# Reading a minibinder's interface with flavodoxin

The target is flavodoxin from Spirochaeta thermophila: MSTLIVYYSHTGTTHEIVEILRSNLSCDIERISLRHPLPPRGWRLYLLGGYQSIFRRRPPLNPLGKDPSLYDTVILGFPVWAGHLPSPMRSLLSSGTIHHRRCAIFCSYAGNPGKALEEGVRLLEHHENRVVSIAGFREEMPSEDREQAILSWAETFR

The starting design is a 63-residue minibinder: HLEKLQDIADQAVELLSLQKGFYEAGRKKFGDDEEAMNEVLDYIRGSTKIFIKEVEAVLKEMQ

In silico complex, binder last:
Amino acid sequence: MSTLIVYYSHTGTTHEIVEILRSNLSCDIERISLRHPLPPRGWRLYLLGGYQSIFRRRPPLNPLGKDPSLYDTVILGFPVWAGHLPSPMRSLLSSGTIHHRRCAIFCSYAGNPGKALEEGVRLLEHHENRVVSIAGFREEMPSEDREQAILSWAETFR
Amino acid sequence: HLEKLQDIADQAVELLSLQKGFYEAGRKKFGDDEEAMNEVLDYIRGSTKIFIKEVEAVLKEMQ
């Protein structure tokens, strides 16, 4: 069974989860990026990211290097920004690039994941994907406990 | 010291200008939908909180 992880990571927290997942899975990795990057951190990131999330913007992505249609399973990962799907992931999932795949979806969040996972599932299902697993990984969890949660989740779809 | 204070002032002006634009765009799109506008205001308040923390950190470094 072939697996691709497609994810967005701005500050590195989602990337850390992906590294843990691939230590337990045989998979390929695709980190998506915006053609026009968001600010790296601070109040500018918070405000612009919020704007894009609330107004449901779909900023252009750099082309993917990997073709999701070549994989049996596609795992989607992203950070939650103020309870919403971040605009880079909204661009990907709205494009129909991932369609008719067995999918799993996860997020990294502080506090409350809000509607982010629900939004992602809805967009995936709109494009005829089958979402078989959903997870949220809270950033405040002690790192050892969080790693165990990630590895336990990975086992559910080996 | 003076350069750091000038940068803080420039950022404050930029922040307020962008917050005003965000609020105005929110009212244009959502009208009087107060639930949607509360979310816009949450982002405005959150960006202000982050900026205040950044200013406090700079002032602490200057001491």
């Amino acid at each position: 069974m072939s697996t691709l992880i497609v994810y967005y990571s701005h500050t590195g927290t989602t990337h850390e989860i992906v590294e843990i997942l691939r230590s337990n899975l045989s998979c390929d990795i695709e980190r998506i990026s915006l053609r026009h990057p968001l600010p790296p951190r601070g109040w500018r990131l918070y405000l612009l990211g919020g704007y894009q999330s609330i107004f449901r913007r779909r900023p252009p992505l750099n082309p993917l290097g990997k073709d999701p249609s070549l994989y049996d399973t596609v795992i989607l990962g992203f950070p939650v920004w103020a309870g919403h799907l971040p605009s880079p992931m909204r661009s990907l999932l709205s494009s129909g690039t991932i369609h008719h795949r067995r999918c799993a979806i996860f997020c990294s969040y502080a506090g409350n994941p809000g509607k982010a996972l629900e939004e992602g599932v809805r967009l995936l299902e709109h494009h005829e994907n089958r979402v078989v697993s959903i997870a949220g990984f809270r950033e405040e969890m002690p790192s050892e406990d969080r790693e165990q949660a990630i590895l336990s989740w990975a086992e559910t779809f080996r | 010291h003076l350069e750091k204070l000038q940068d803080i002032a420039d950022q404050a002006v930029e922040l307020l200008s962008l917050q005003k634009g965000f609020y105005e765009a929110g009212r244009k799109k959502f009208g009087d939908d107060e639930e949607a506008m509360n979310e816009v205001l949450d982002y405005i308040r959150g960006s202000t909180k982050i900026f205040i923390k950044e200013v406090e950190a700079v002032l602490k470094e200057m001491q």

The site is largely a hydrophobic, helical stretch of the target, running from Trp43 through Tyr46, Leu47, Gly50 and Tyr51 to Ile54 and Phe55. Polar groups such as Arg44 and His84 lie at its edges, and two binder helices lie against it. All structures here are computed, so every effect on binding is a prediction, not a measurement.

Each candidate makes several swaps in the template, the best design so far, and is compared with it.

## 1. L18R + G26N

What happens when the first helix takes on L18R + G26N? The candidate ranks lower. Binder Leu18 lies against target Trp43, whereas Arg18, in an altered pose, hydrogen-bonds to the backbone of target Ile54 and sits near the like charge of target Arg56. Position 26 moves from grazing target Phe55 to resting on target Leu47. Lost hydrophobic contact and charge repulsion may both contribute, and the starting design remains the template.

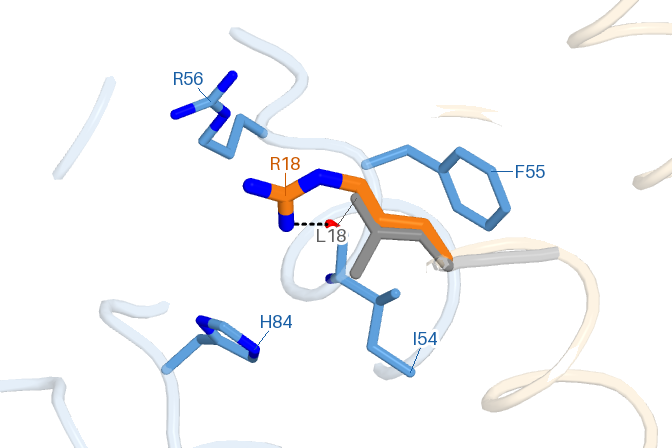
L18R near target Ile54, Phe55, Arg56 and His84, with the old binder overlaid on the new pose, the old side chain gray, the new one orange and target residues blue. Only one of the repeated predictions is pictured each time, with dashes for its possible hydrogen bonds; some don't hold up in repeat predictions, and the text doesn't count them.

## 2. F22L + I44H + F51I

How does the design fare with F22L + I44H + F51I? It is predicted to bind far more weakly. Binder Phe22 spans target Leu47, Gly50, Tyr51, Ile54 and Phe55, but the smaller leucine reaches only Leu47 and Tyr51. The new Ile51 still meets target Trp43, and His44 just brushes target Leu47. A salt bridge appears between binder Glu35 and target Lys115, but it seems not to repay the lost packing. The template stays.

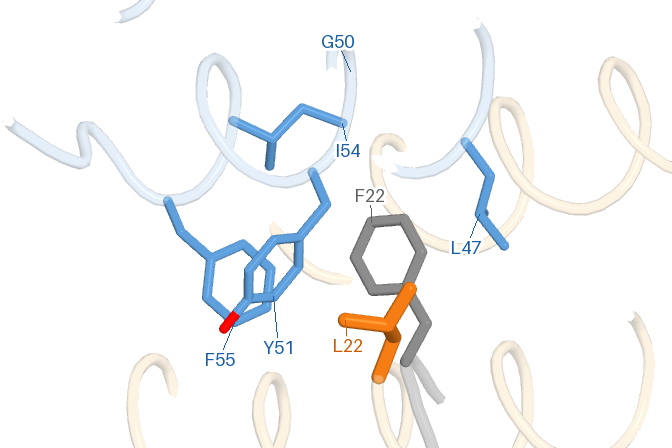
F22L beside target Leu47, Gly50, Tyr51, Ile54 and Phe55.

## 3. F30W + D42N + I50Q

What comes of F30W + D42N + I50Q? The modelled interaction gets stronger. Binder Trp30 covers target Ile54 and Phe55 as phenylalanine does, with a larger ring that may bury them better. Gln50 keeps target Trp43 and Tyr46 but gives up Gly42, while Asn42 sheds a charge and a faint contact. Elsewhere, binder Leu18 gains target Leu47, though binder Phe22 loses target Gly50 and Ile54. No single swap can claim the gain, and all three enter the template.

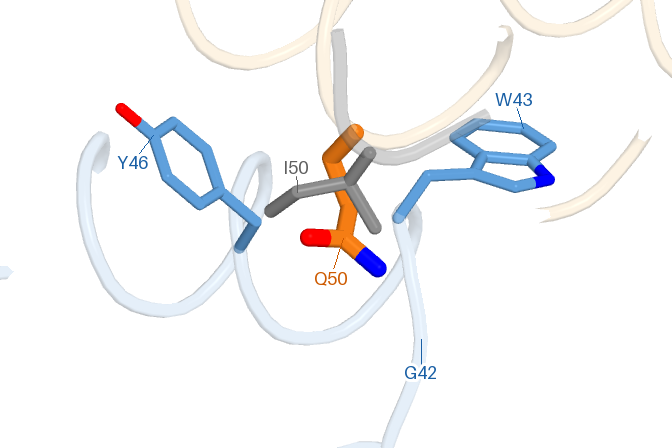
I50Q beside target Gly42, Trp43 and Tyr46.

## 4. E35I + Y43E + F51K

Where does E35I + Y43E + F51K leave the second helix? The candidate ranks far lower, with no reliable placement on the target. In the template, binder Tyr43 hydrogen-bonds to the backbone of target Tyr46 and Gly50 amid nonpolar contacts, and binder Phe51 rests on target Trp43. Glu35 only skims target Lys115. Putting charges in place of both rings is the likelier problem, since burying a charge costs it its water.

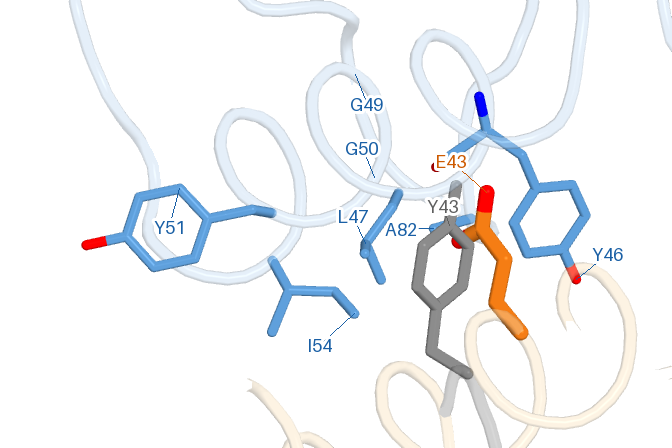
Y43E overlaid on the template's pose, near target Tyr46, Leu47, Gly50, Ile54 and Ala82.

## 5. L15V + N38G + I44L + Q50I

And if the swaps are L15V + N38G + I44L + Q50I? Binding is predicted to be tighter. Binder Val15 keeps target Trp43, and the restored Ile50 meets the same target rings as glutamine, Trp43 and Tyr46, with a nonpolar surface that may suit them better. Leu44 grazes target Leu47, Gly38 has no lasting contact, and binder Phe22 recovers target Gly50 and Ile54. The credit cannot be divided, and this becomes the template.

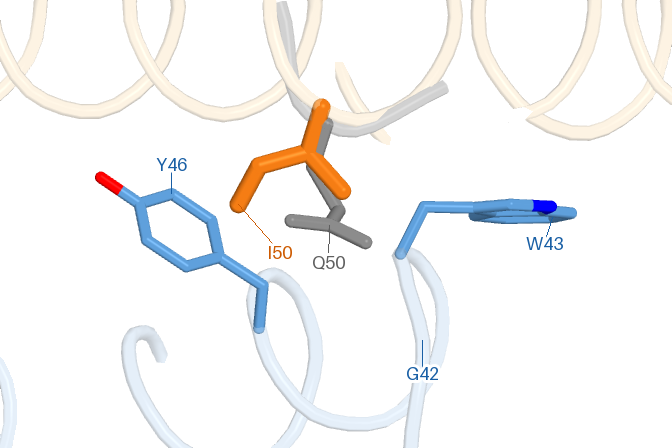
Q50I beside target Gly42, Trp43 and Tyr46.

## 6. V15L + Y43N

What does V15L + Y43N do? The candidate ranks higher. Leucine returns to binder position 15, still on target Trp43. Binder Asn43 lies against target Leu47, Gly50 and Ile54, without the tyrosine's hydrogen bond to target Tyr46. Around it the contacts shift: binder Phe22 trades target Gly50 and Ile54 for Leu48, and binder Glu35 forms a salt bridge with target Lys115. A smaller side chain may let the helices settle differently, though the contacts alone do not explain the gain. Both swaps are carried forward.

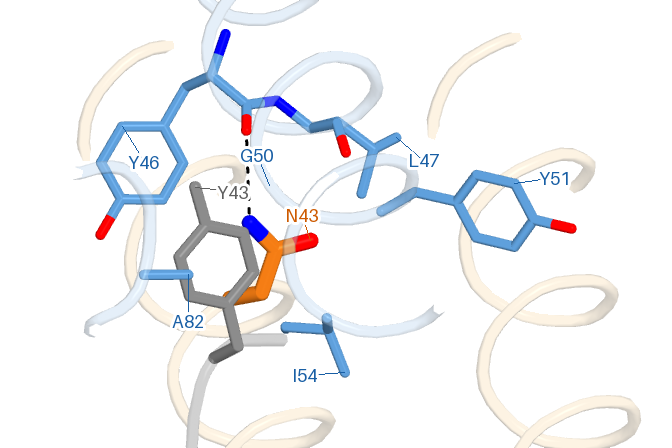
Y43N among target Tyr46, Leu47, Gly50, Tyr51, Ile54 and Ala82.

## 7. L18E + F22I + E39K

How does the new template respond to L18E + F22I + E39K? Its modelled interaction gets weaker. At binder position 18, glutamate loses target Trp43 and hardly reaches Leu47, while Ile22 loses target Leu48. Lys39 retains a hydrogen bond to target His84, but the salt bridge to target Lys115 disappears. Thinner hydrophobic cover is a plausible cause, and the swaps are dropped.

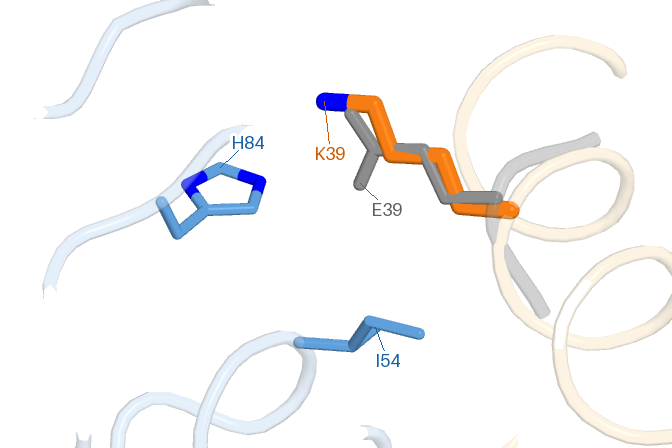
E39K beside target Ile54 and His84.

## 8. F22L + L44E + S47T + E54A

What follows from F22L + L44E + S47T + E54A? Predicted binding is much weaker, and no dependable pose emerges. The swaps shrink binder Phe22 and put a charge and a branched side chain near target Leu47. They also remove binder Glu54, which hydrogen-bonds to the backbone of target Trp43. Any of these could matter.

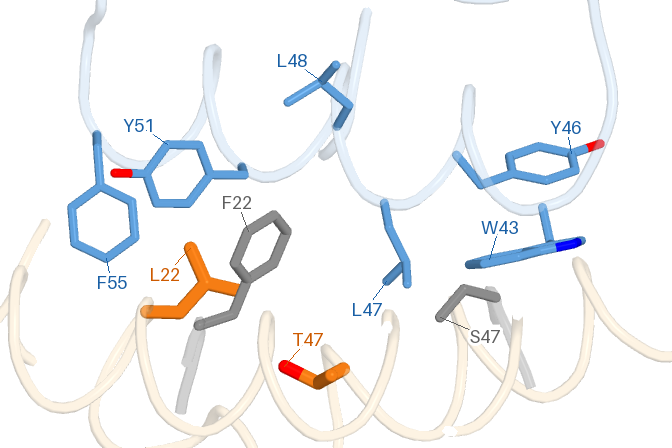
F22L and S47T with target Trp43, Tyr46, Leu47, Leu48, Tyr51 and Phe55.

## 9. F22L + K29F + N42V + F51M

What about F22L + K29F + N42V + F51M? This candidate ranks far lower. Binder Leu22 touches target Tyr51 and Phe55, leaving Leu47 and Leu48. Phe29, Val42 and Met51 keep their predecessors' partners, but binder Asn43 loses target Gly50 and Ile54, and binder Glu54 loses its hydrogen bond. Leucine at 22 again accompanies a large drop, suggesting that the ring matters, although it is never swapped alone.

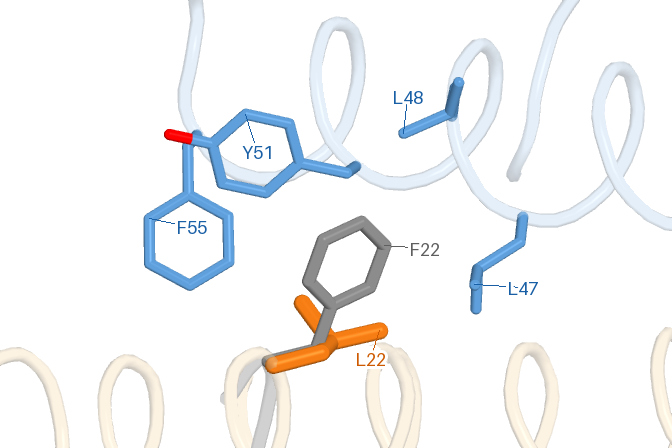
F22L beside target Leu47, Leu48, Tyr51 and Phe55.

## 10. E14L + A25R

What is the effect of E14L + A25R on the first helix? The modelled interaction becomes far weaker, and the binder's position is uncertain. Leucine cannot make the salt bridge that binder Glu14 forms with target Arg44. Arginine also brings bulk and charge where binder Ala25 fits against target Phe55. Either change could unseat the helix.

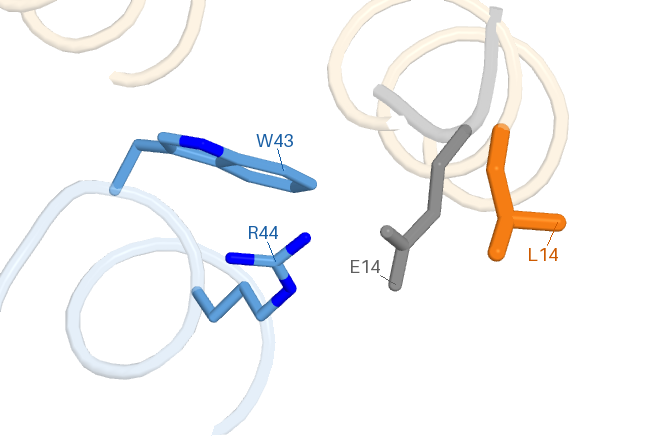
E14L overlaid on the template's pose, beside target Trp43 and Arg44.

## 11. E14D + L18F + Q19R + L44K

How does E14D + L18F + Q19R + L44K compare? It ranks far below the template, without a trustworthy pose. Aspartate keeps the charge at binder position 14 but may be too short to reach target Arg44. Phenylalanine may crowd the place where binder Leu18 meets target Trp43 and Leu47. The other swaps add positive charges beside that same nonpolar Leu47.

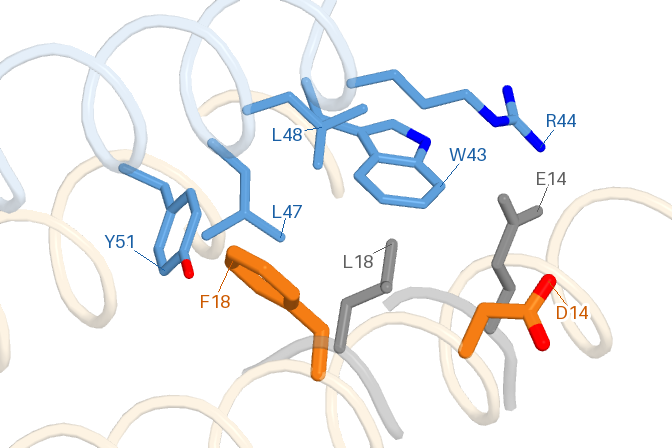
L18F and E14D overlaid on the template's pose, near target Trp43, Arg44, Leu47, Leu48 and Tyr51.

## 12. L18R + E35K

What does the pair L18R + E35K bring? The candidate is predicted to bind far more weakly and has no settled pose. Arginine replaces binder Leu18 on the nonpolar face of target Trp43 and Leu47, close to the positive Arg44. Lysine at binder position 35 would turn a salt bridge with target Lys115 into a meeting of like charges. Both changes plausibly hurt.

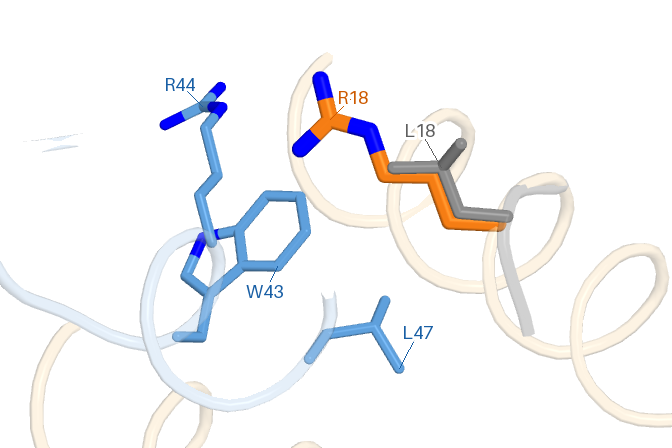
L18R overlaid on the template's pose, near target Trp43, Arg44 and Leu47.

## 13. K29Y + W30S + E39N + N43Y

Where does K29Y + W30S + E39N + N43Y land? It ranks lower. Binder Tyr29 stays on target Phe55, but Ser30 loses the tryptophan's contact with target Ile54 and Phe55. Asn39 gives up target His84, and both it and Tyr43 hydrogen-bond to the backbone of target Ala82. These bonds apparently do not offset the missing ring and the loss of the salt bridge to target Lys115.

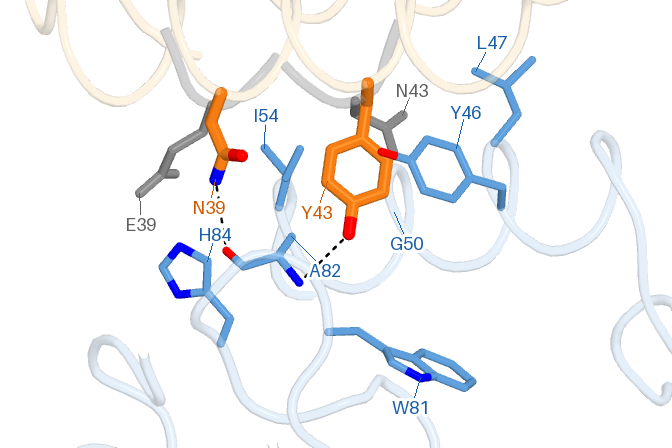
N43Y and E39N among target Tyr46, Leu47, Gly50, Ile54, Trp81, Ala82 and His84.

## 14. E14M + L15K + K29R + F51Y

What happens with E14M + L15K + K29R + F51Y? Predicted binding weakens sharply, and the model cannot place the binder reliably. Binder Glu14, Leu15 and Phe51 all surround target Trp43 in the template. The swaps remove the acid that pairs with target Arg44 and bring a charge and a hydroxyl toward the tryptophan, which probably disrupts this cluster. Arg29 preserves the charge beside target Phe55.

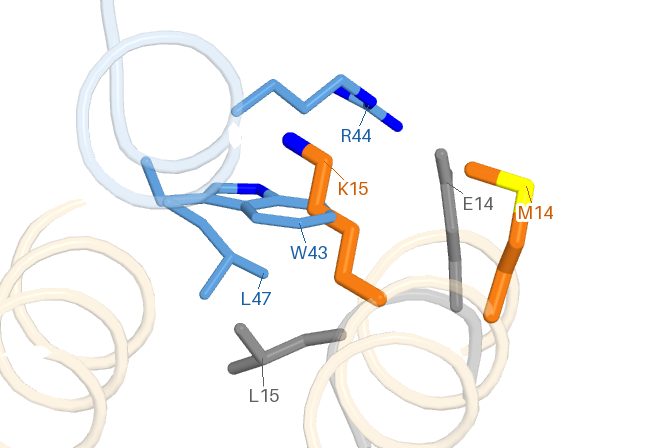
E14M and L15K overlaid on the template's pose, near target Trp43, Arg44 and Leu47.

## 15. Q19V + F51M

How about Q19V + F51M? The modelled interaction gets weaker. Binder Val19 loses the glutamine's contact with target Leu47. Met51 still touches target Trp43, though a flexible chain may fit it less well than a flat ring. Binder Ser47 gains a hydrogen bond to the backbone of target Leu47, while binder Glu54 loses its own to target Trp43. The template is unchanged.

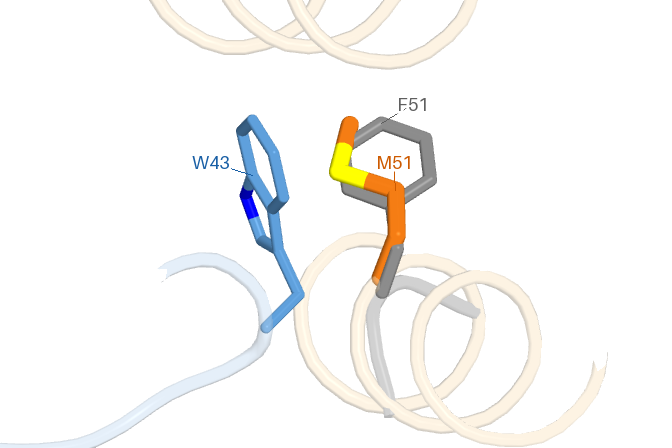
F51M beside target Trp43.

## 16. L15Y + L18I + L44W + S47D

What results from L15Y + L18I + L44W + S47D? The candidate ranks much lower, with its placement in doubt. The swaps reshape both binder leucines on target Trp43 and put a bulky ring and an acid next to target Leu47. Crowding and a buried charge are possible explanations, but no pose confirms them.

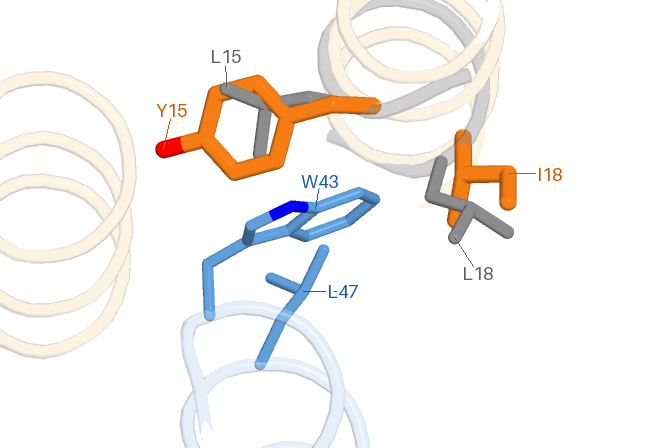
L18I and L15Y overlaid on the template's pose, beside target Trp43 and Leu47.

## What this target wants

The best design is candidate 6: HLEKLQDIADQAVELLSLQKGFYEAGRKKWGDDEEAMGEVLNNLRGSTKIFIKEVEAVLKEMQ

It differs from the start by F30W + N38G + D42N + Y43N + I44L, ranks far higher, and has a confidently predicted interface.

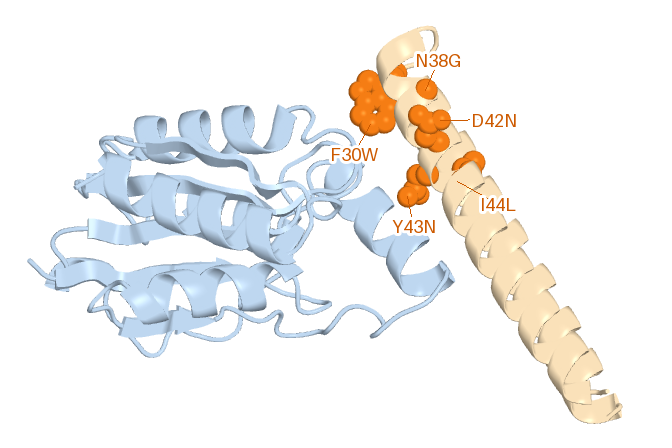
The final complex, with the target pale blue, the binder pale orange and side chains that differ from the start as orange spheres.

Because swaps always come in groups, the lessons for single positions are inferences. The predictions favor nonpolar cover for target Trp43 from binder Leu15, Leu18, Ile50 and Phe51, although Val15 and Gln50 also appear in improved designs. They favor aromatic rings at binder position 22, over target Leu47, Leu48 and Tyr51, and at 30, over target Ile54 and Phe55. Compact, uncharged side chains suit binder positions 25, 43 and 47.

At the edges, the models favor binder glutamates: Glu14 for target Arg44, Glu35 for target Lys115, Glu39 for target His84 and Glu54 for the backbone of target Trp43. They argue against shrinking binder Phe22, removing those acids, or adding charge or bulk against target Trp43 and Leu47.